Biochemist: A tryptophan in a target loop, just ahead of a glutamine and a proline, marks this site on the DUF4240 domain-containing protein from Tateyamaria.

The target is: MRNLPAPKFWSLINSIEGSGWNDRSTDLSPLINRLQSCDDNTIFGFEEALTAKLYAIDTYAHYRKLIWQPGSADPFLYKRLAIVAQGQAFYERFAARPFWTRRWPTDWLEGLLYVASDAYEGKHGTEMDFSPTLPKESFSNLDGWSNRNRKQ

The starting minibinder is: MKLTKEELSALYTAVSAIMDELDIQIEIVEDKIAANPNGEDVEKLKELLRELQEKMRIVDGIARYLFDEYSKLDGGKFQKYKEQKAQKQQQ

A model of the two together, with the target as the first chain:
């Protein structure tokens, strides 16, 4: 099982330098370098955990707090990555009860999507051949996008 | 009258702005109640909070409708996942 313990995952996330809100103000190199120093199962475990964190907030309720336009699949993915980059406390508050956190229209962190594969390629010189158990694509968490009317 | 994708997107954006303003007002009222839970105005603040929450519920329903109507016209990943879920439930 490639489940990375939560303390280790967040310790790795905390290696990110800068704002964590967008690629221009964020330095992912310390995180990539730390992952390169880890065994392969840790790199895969990081990718699996990151994907699970993205999946958990892939819901309409979270989308509503991040994006003002409908159908913005890739921007939504990149903003969710920025939420993860804010660290455990911020992520868990947002995941449990989403709140307005609209910094700037381009506050999205695409680069975090690639850190595990970049670390693996830097370590081995070959592409990472690992598929997480959950999909990263926006709108994949069907329960979070259900059209069921609330009757409560 | 049938709305275009562009019109649905513009309406969703407008409704999103209204929801942002309502969220701010709700937070302010909640903070005032928490700061002085035995104050003379607390019952009026609670009444205002209920009114704001009801407005938010209504506007959120409108936003979801606009999102769903846009998605029907967009033909993107959201529609594909809905079709995949329906196929799984038939098995």
């Amino acid at each position: 099982m490639r489940n990375l313990p939560a303390p280790k995952f967040w310790s790795l996330i905390n290696s990110i330098e800068g704002s964590g809100w967008n690629d221009r103000s964020t330095d992912l190199s310390p995180l990539i370098n730390r992952l390169q120093s880890c065994d392969d199962n840790t790199i895969f475990g990081f990718e699996e955990a990151l994907t699970a964190k993205l999946y958990a907030i892939d819901t309409y309720a979270h989308y509503r707090k991040l994006i003002w336009q409908p159908g913005s699949a890739d921007p939504f993915l990149y903003k969710r990555l920025a939420i993860v980059a804010q660290g455990q406390a911020f992520y868990e508050r947002f995941a449990a009860r989403p709140f307005w956190t609209r910094r700037w229209p381009t506050d999205w962190l695409e680069g975090l999507l690639y850190v595990a594969s970049d670390a693996y390629e830097g370590k081995h010189g070959t592409e990472m051949d690992f598929s997480p158990t959950l999909p990263k694509e926006s709108f994949s968490n069907l329960d979070g996008w259900s059209n069921r009317n609330r009757k409560q | 009258m049938k709305l275009t994708k562009e019109e649905l997107s513009a309406l969703y954006t407008a409704v999103s702005a209204i929801m942002d303003e309502l969220d701010i007002q709700i937070e302010i009222v909640e903070d005032k109640i928490a700061a002085n839970p035995n104050g003379e105005d607390v019952e009026k603040l609670k009444e205002l909070l209920r009114e704001l929450q009801e407005k938010m519920r209504i506007v959120d329903g409108i936003a979801r409708y606009l999102f769903d109507e846009y998605s029907k016209l967009d033909g993107g990943k959201f529609q594909k996942y809905k079709e995949q879920k329906a196929q799984k439930q038939q098995q």

How does it sit?

Structural biologist: Its first helix lies against that tryptophan, the target's W68, and its other helices reach the target's Y60, F139 and W145. Every structure and effect here is predicted, with no binding measurements behind it.

Biochemist: What about Y to Q at binder position 12, with D to S at 23?

Structural biologist: Y12 rests on the target's W68, Q69 and P70, while D23 pairs with target K65 and hydrogen-bonds to target W100. The variant ranks lower than the start and has no reliable placement. Losing either the ring or the charge could be responsible.

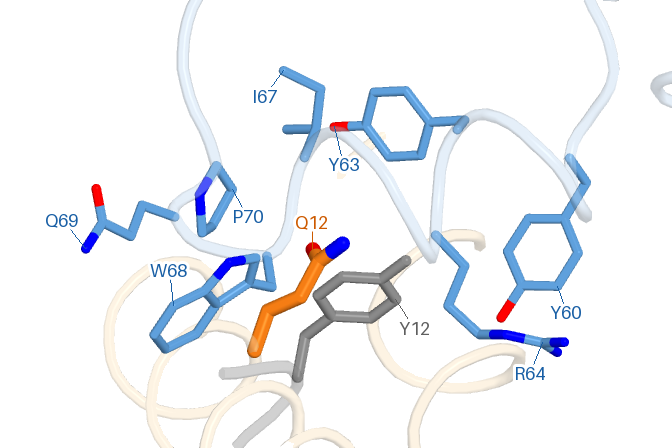
Y to Q at position 12 near target W68, Q69 and P70, with the old side chain gray, the new one orange and target residues blue. Here and below, any dashes link polar atoms that lie close in one sampled model; the text follows the consensus of the predictions, so the two can differ.

Biochemist: And D to N at 20, with F to Q at 67?

Structural biologist: D20 touches the target's W68, W100 and R102; F67 nestles among target Y60, Y63, P70, F139 and W145. This is a predicted loss. N20 keeps both tryptophans, but Q67 keeps only the proline, suggesting that an amide fills this aromatic hollow poorly.

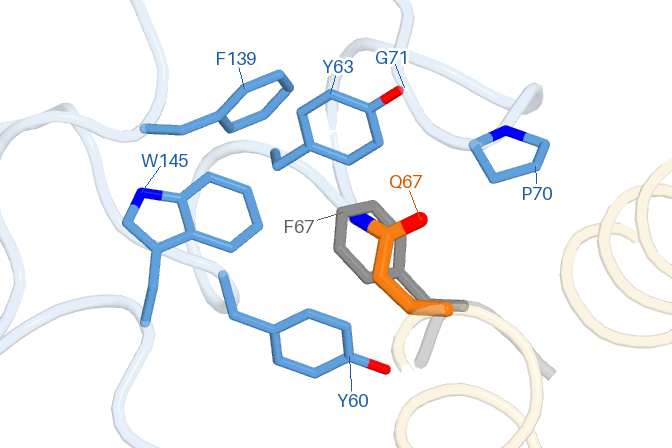
F to Q at position 67, with target Y60, Y63, F139 and W145.

Biochemist: What does D to P at 68 do, alongside K to L at 77?

Structural biologist: The binder's D68 grazes target N147, and its K77 has no lasting contact. The variant is predicted to bind far worse, and its placement is uncertain. Proline probably disrupts the second helix, though the leucine isn't tested separately.

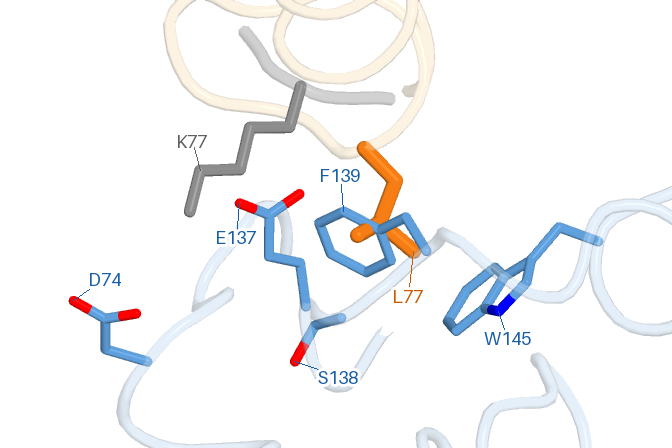
K to L at position 77, overlaid on the earlier design's pose, near target D74, E137 and F139.

Biochemist: Next, Y to W at 12 and R to N at 64?

Structural biologist: Y12 lies on the target's W68 loop. The binder's R64 leans on target Y60 and hydrogen-bonds to the stretch from W145 to N147. The variant ranks lower, with no dependable arrangement to inspect. Tryptophan may be too bulky, or asparagine too short.

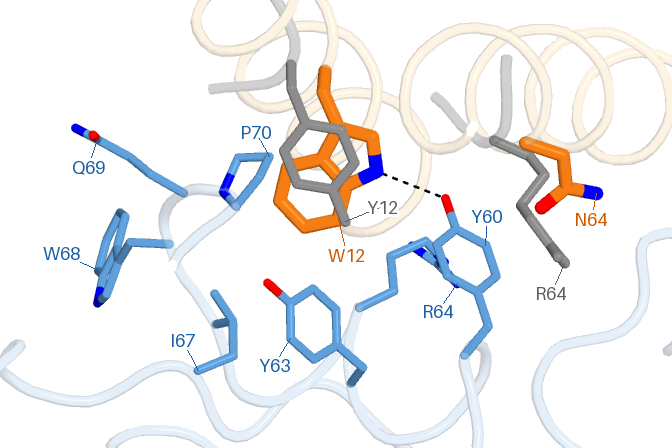
Y to W at position 12 and R to N at position 64, with target Y60, W68 and P70.

Biochemist: How about D to K at 20, plus F to Y at 78?

Structural biologist: D20 hydrogen-bonds to target W68 and pairs with target R102; F78 sits on target F139 and W145. The modelled interface improves, making this the current lead. K20 gives up those polar bonds but lies against target W68 and W100, and Y78 keeps its predecessor's partners. Binder K77 also gains a salt bridge to target D74. Lysine's long chain may suit the tryptophans, but neither mutation can take sole credit.

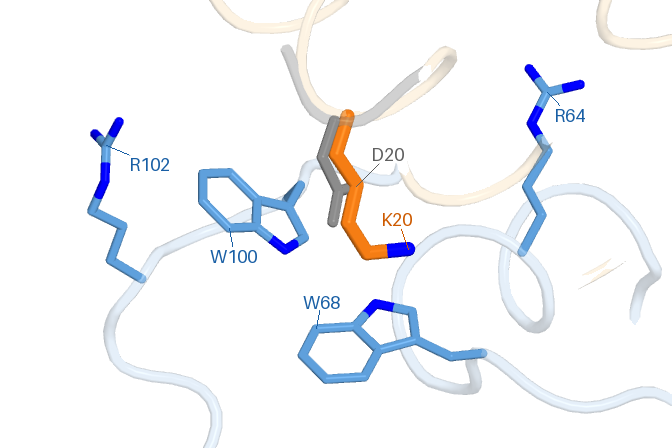
D to K at position 20, with target W68, W100 and R102.

Biochemist: Then K to A at 85?

Structural biologist: K85, in the third helix, touches target L142. The step brings a predicted gain and becomes the current lead. Alanine still touches that leucine, and binder Y81 now does too. A small nonpolar group probably fits there more comfortably than a long charged one.

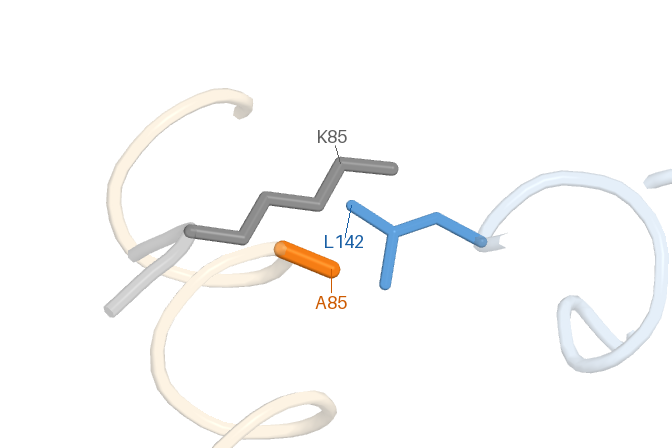
K to A at position 85, beside target L142.

Biochemist: What happens with D to R at 60?

Structural biologist: Binder D60 forms a salt bridge with the target's R64. The modelled interface deteriorates sharply, and the binder has no settled position. The likely cause is an attraction turned into repulsion between arginines.

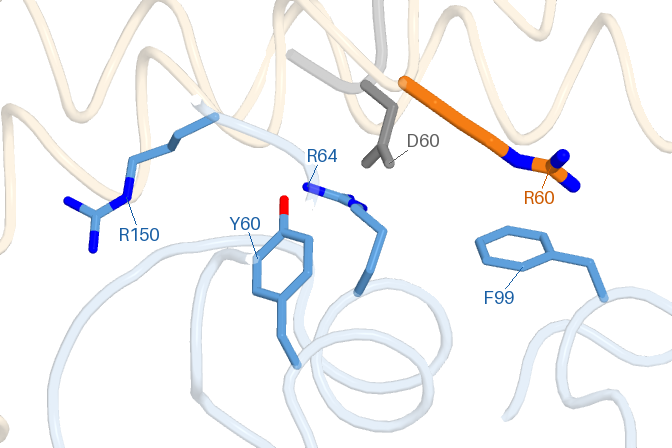
D to R at position 60, near target Y60, R64 and R150.

Biochemist: And Y to W at 70, with K to R at 77?

Structural biologist: Y70 rests on target P70; K77 touches target A73 and F139 and pairs with D74. The ranking is essentially unchanged, so neither is kept. W70 adds target G71 and R77 adds target E137, but binder F67 loses target P70 and F139, perhaps cancelling the benefit.

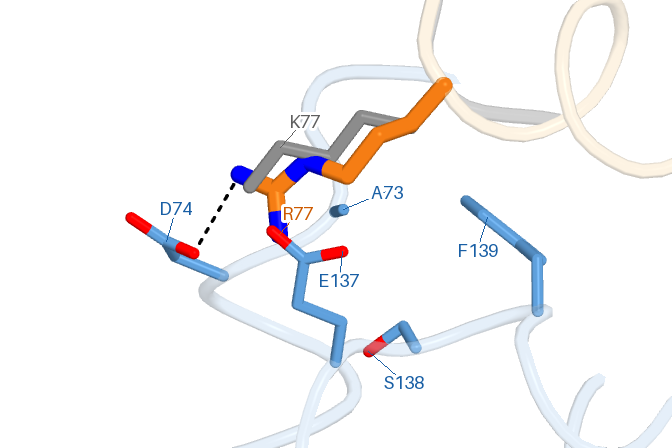
K to R at position 77, with target A73, D74 and E137.

Biochemist: What about R to F at 64?

Structural biologist: That binder arginine contacts the target's Y60, W145 and N147. The variant is predicted to bind about as well, and the current lead stays. Phenylalanine keeps target Y60, backbone hydrogen bond included, and adds target R150. Packing apparently can replace the arginine's side-chain hydrogen bonds.

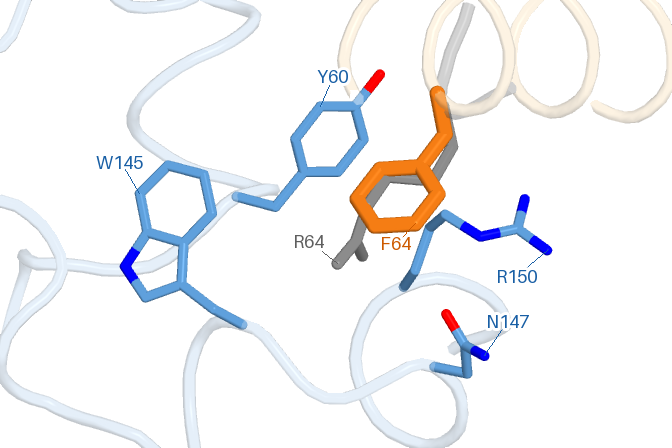
R to F at position 64, with target Y60, N147 and R150.

Biochemist: And R to H at 57, with R to N at 64?

Structural biologist: Binder R57 only brushes target Q152, while binder R64 spans target Y60 to N147. The pair ranks lower. H57 has no steady partner, and N64 trades target W145 and N147 for R148. Asparagine may cover less surface than arginine or phenylalanine, though it never appears alone.

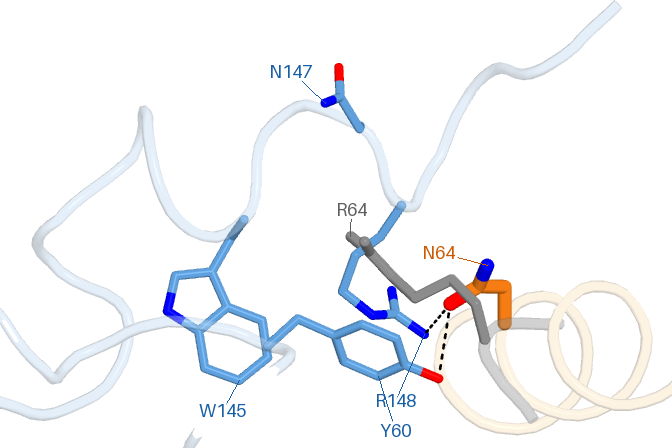
R to N at position 64, with target Y60, N147 and R148.

Biochemist: What of Y to F at 12, with K to Y at 20?

Structural biologist: Y12 sits on the target's W68, Q69 and P70, and K20 on its W68 and W100. This variant is predicted to bind better and takes over as the current lead. Both new rings keep those partners, with F12 adding target R64 and Y20 adding target R102. Binder D23 switches from target K65 to R102, and binder S16 hydrogen-bonds to target R64. Rings plausibly suit these flat tryptophan and arginine surfaces, although their contributions can't be separated.

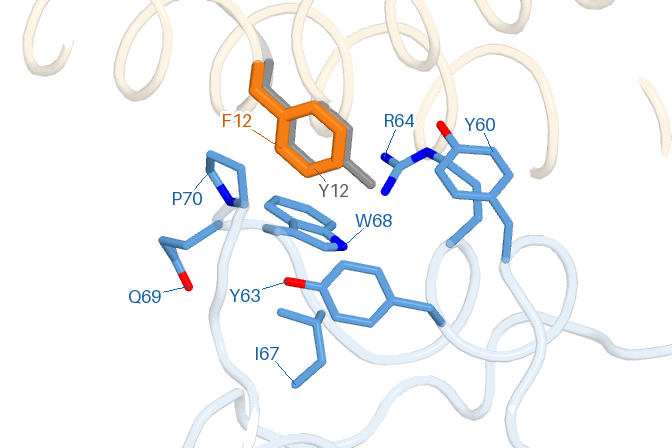
Y to F at position 12, with target R64, W68, Q69 and P70.

Biochemist: Next comes M to W at 19, with Y to V at 81?

Structural biologist: M19 lies against the target's R64 and W100; Y81 hydrogen-bonds to its E137 and touches F139, S140 and L142. The predicted loss is large. W19 loses target W100, V81 loses the hydrogen bond, and binder T13 and S16 lose their contacts with target W68. The bulky tryptophan may displace the first helix, but valine could contribute too.

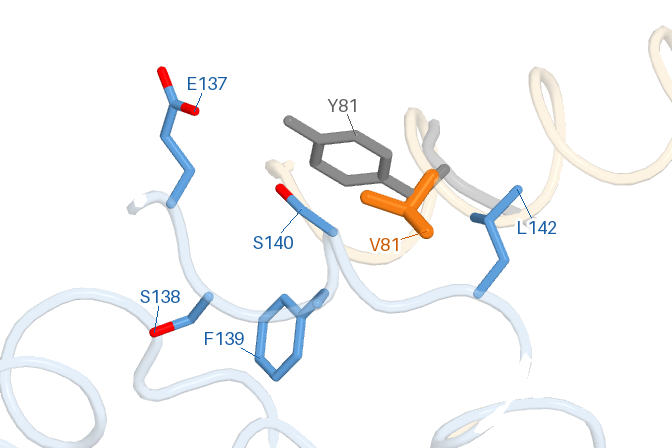
Y to V at position 81, with target E137, F139 and L142.

Biochemist: And L to F at 3?

Structural biologist: L3 sits in the binder's opening loop, with no regular target contact. The ranking holds level and the mutation is dropped. Phenylalanine finds no partner either, which probably explains it.

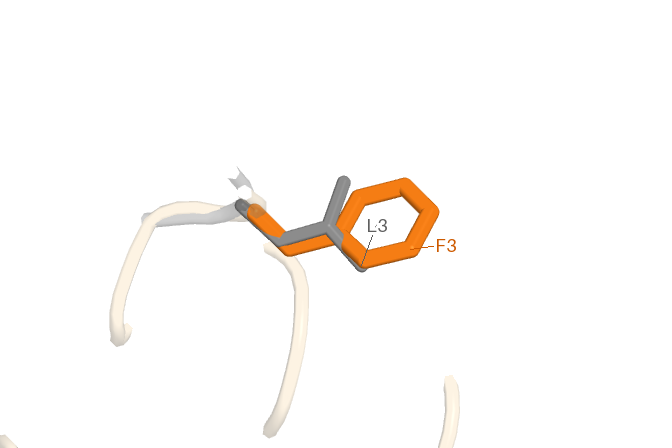
L to F at position 3, with no target residue close enough to draw.

Biochemist: How about D to N at 41 and L to K at 48?

Structural biologist: Both lie in the second helix, without stable target contacts. Predicted binding is much the same, leaving the current lead in place. The replacements also stay clear of the target, so they likely have little influence.

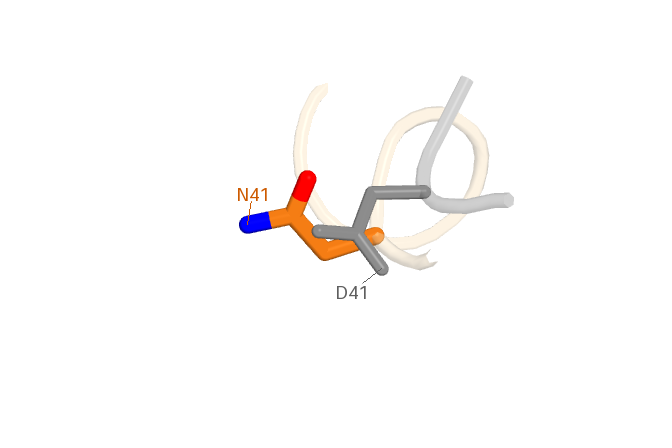
D to N at position 41, with no target residue near enough to show.

Biochemist: What about E to R at 27, with R to K at 64?

Structural biologist: E27 pairs with target R102, and binder R64 contacts target Y60, W145 and N147. The variant ranks far lower. R27 has no partner, and binder D23 also loses target R102. K64 touches target Y60 and R150, much as the tolerated phenylalanine does. Positive charges close to the target's arginines may be the trouble, at either position.

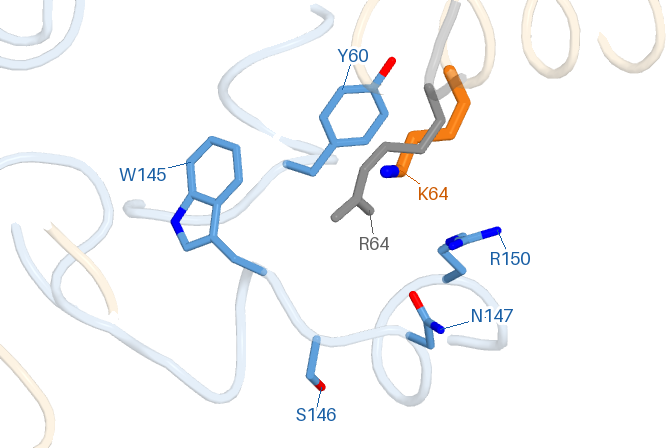
R to K at position 64, with target Y60, N147 and R150.

Biochemist: And E to P at 27?

Structural biologist: Again the old glutamate bridges to target R102. The modelled interface deteriorates. Proline makes no lasting contact, binder Y20 and D23 lose target R102, and binder M19 loses target W100. The acid seems to anchor this region, though proline may also distort the helix.

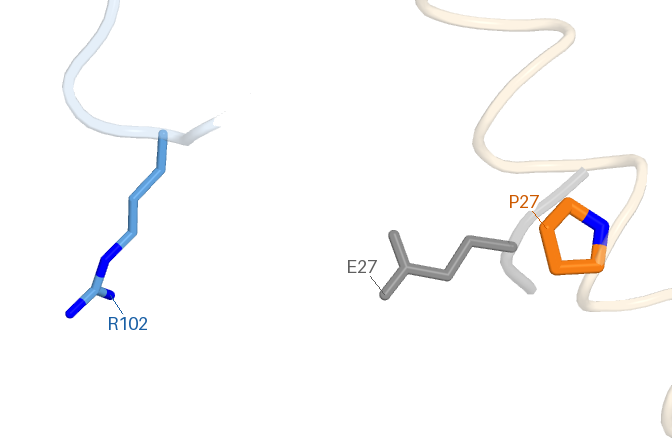
E to P at position 27, beside target R102.

Biochemist: What does S to E at 16 do, with A to Y at 63?

Structural biologist: S16 hydrogen-bonds to the target's R64 and touches its W68; A63 skims its Y60 and R64. The result is a large predicted loss, with no trustworthy placement. Either larger side chain could crowd this close approach.

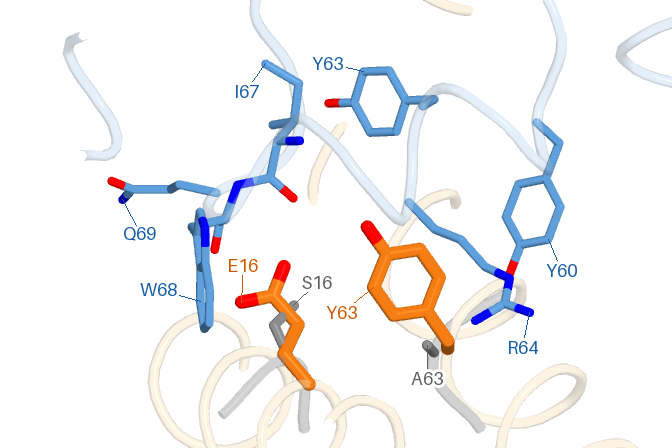
S to E at position 16 and A to Y at position 63, with target Y60, R64 and W68.

Biochemist: Which design comes out best?

Structural biologist: The one carrying Y to F at 12, D to Y at 20, F to Y at 78 and K to A at 85. It ranks far higher than the start, with a confidently modelled interface.

Its sequence is: MKLTKEELSALFTAVSAIMYELDIQIEIVEDKIAANPNGEDVEKLKELLRELQEKMRIVDGIARYLFDEYSKLDGGKYQKYKEQAAQKQQQ

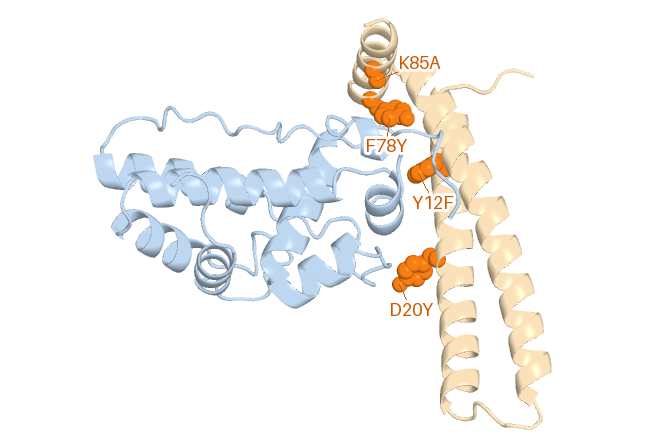
The final complex, with the target pale blue, the binder pale orange and side chains that differ from the start as orange spheres.

Biochemist: So what does this target want?

Structural biologist: The predictions favor aromatic rings at binder positions 12 and 20, around the target's W68, and at 67, 78 and 81, along the surface running from its Y60 and W145 to L142. They favor acids at binder positions 23 and 27, facing target R102, and at 60, near target R64. Binder position 64 accepts arginine or phenylalanine, and 85 prefers alanine to lysine. More tentatively, since the mutations come in pairs, binder positions 16 and 63 should stay small and 19 should keep its flexible methionine. The predictions argue against reversing those acidic charges, replacing interface rings with amides, or putting proline into the contacting helices.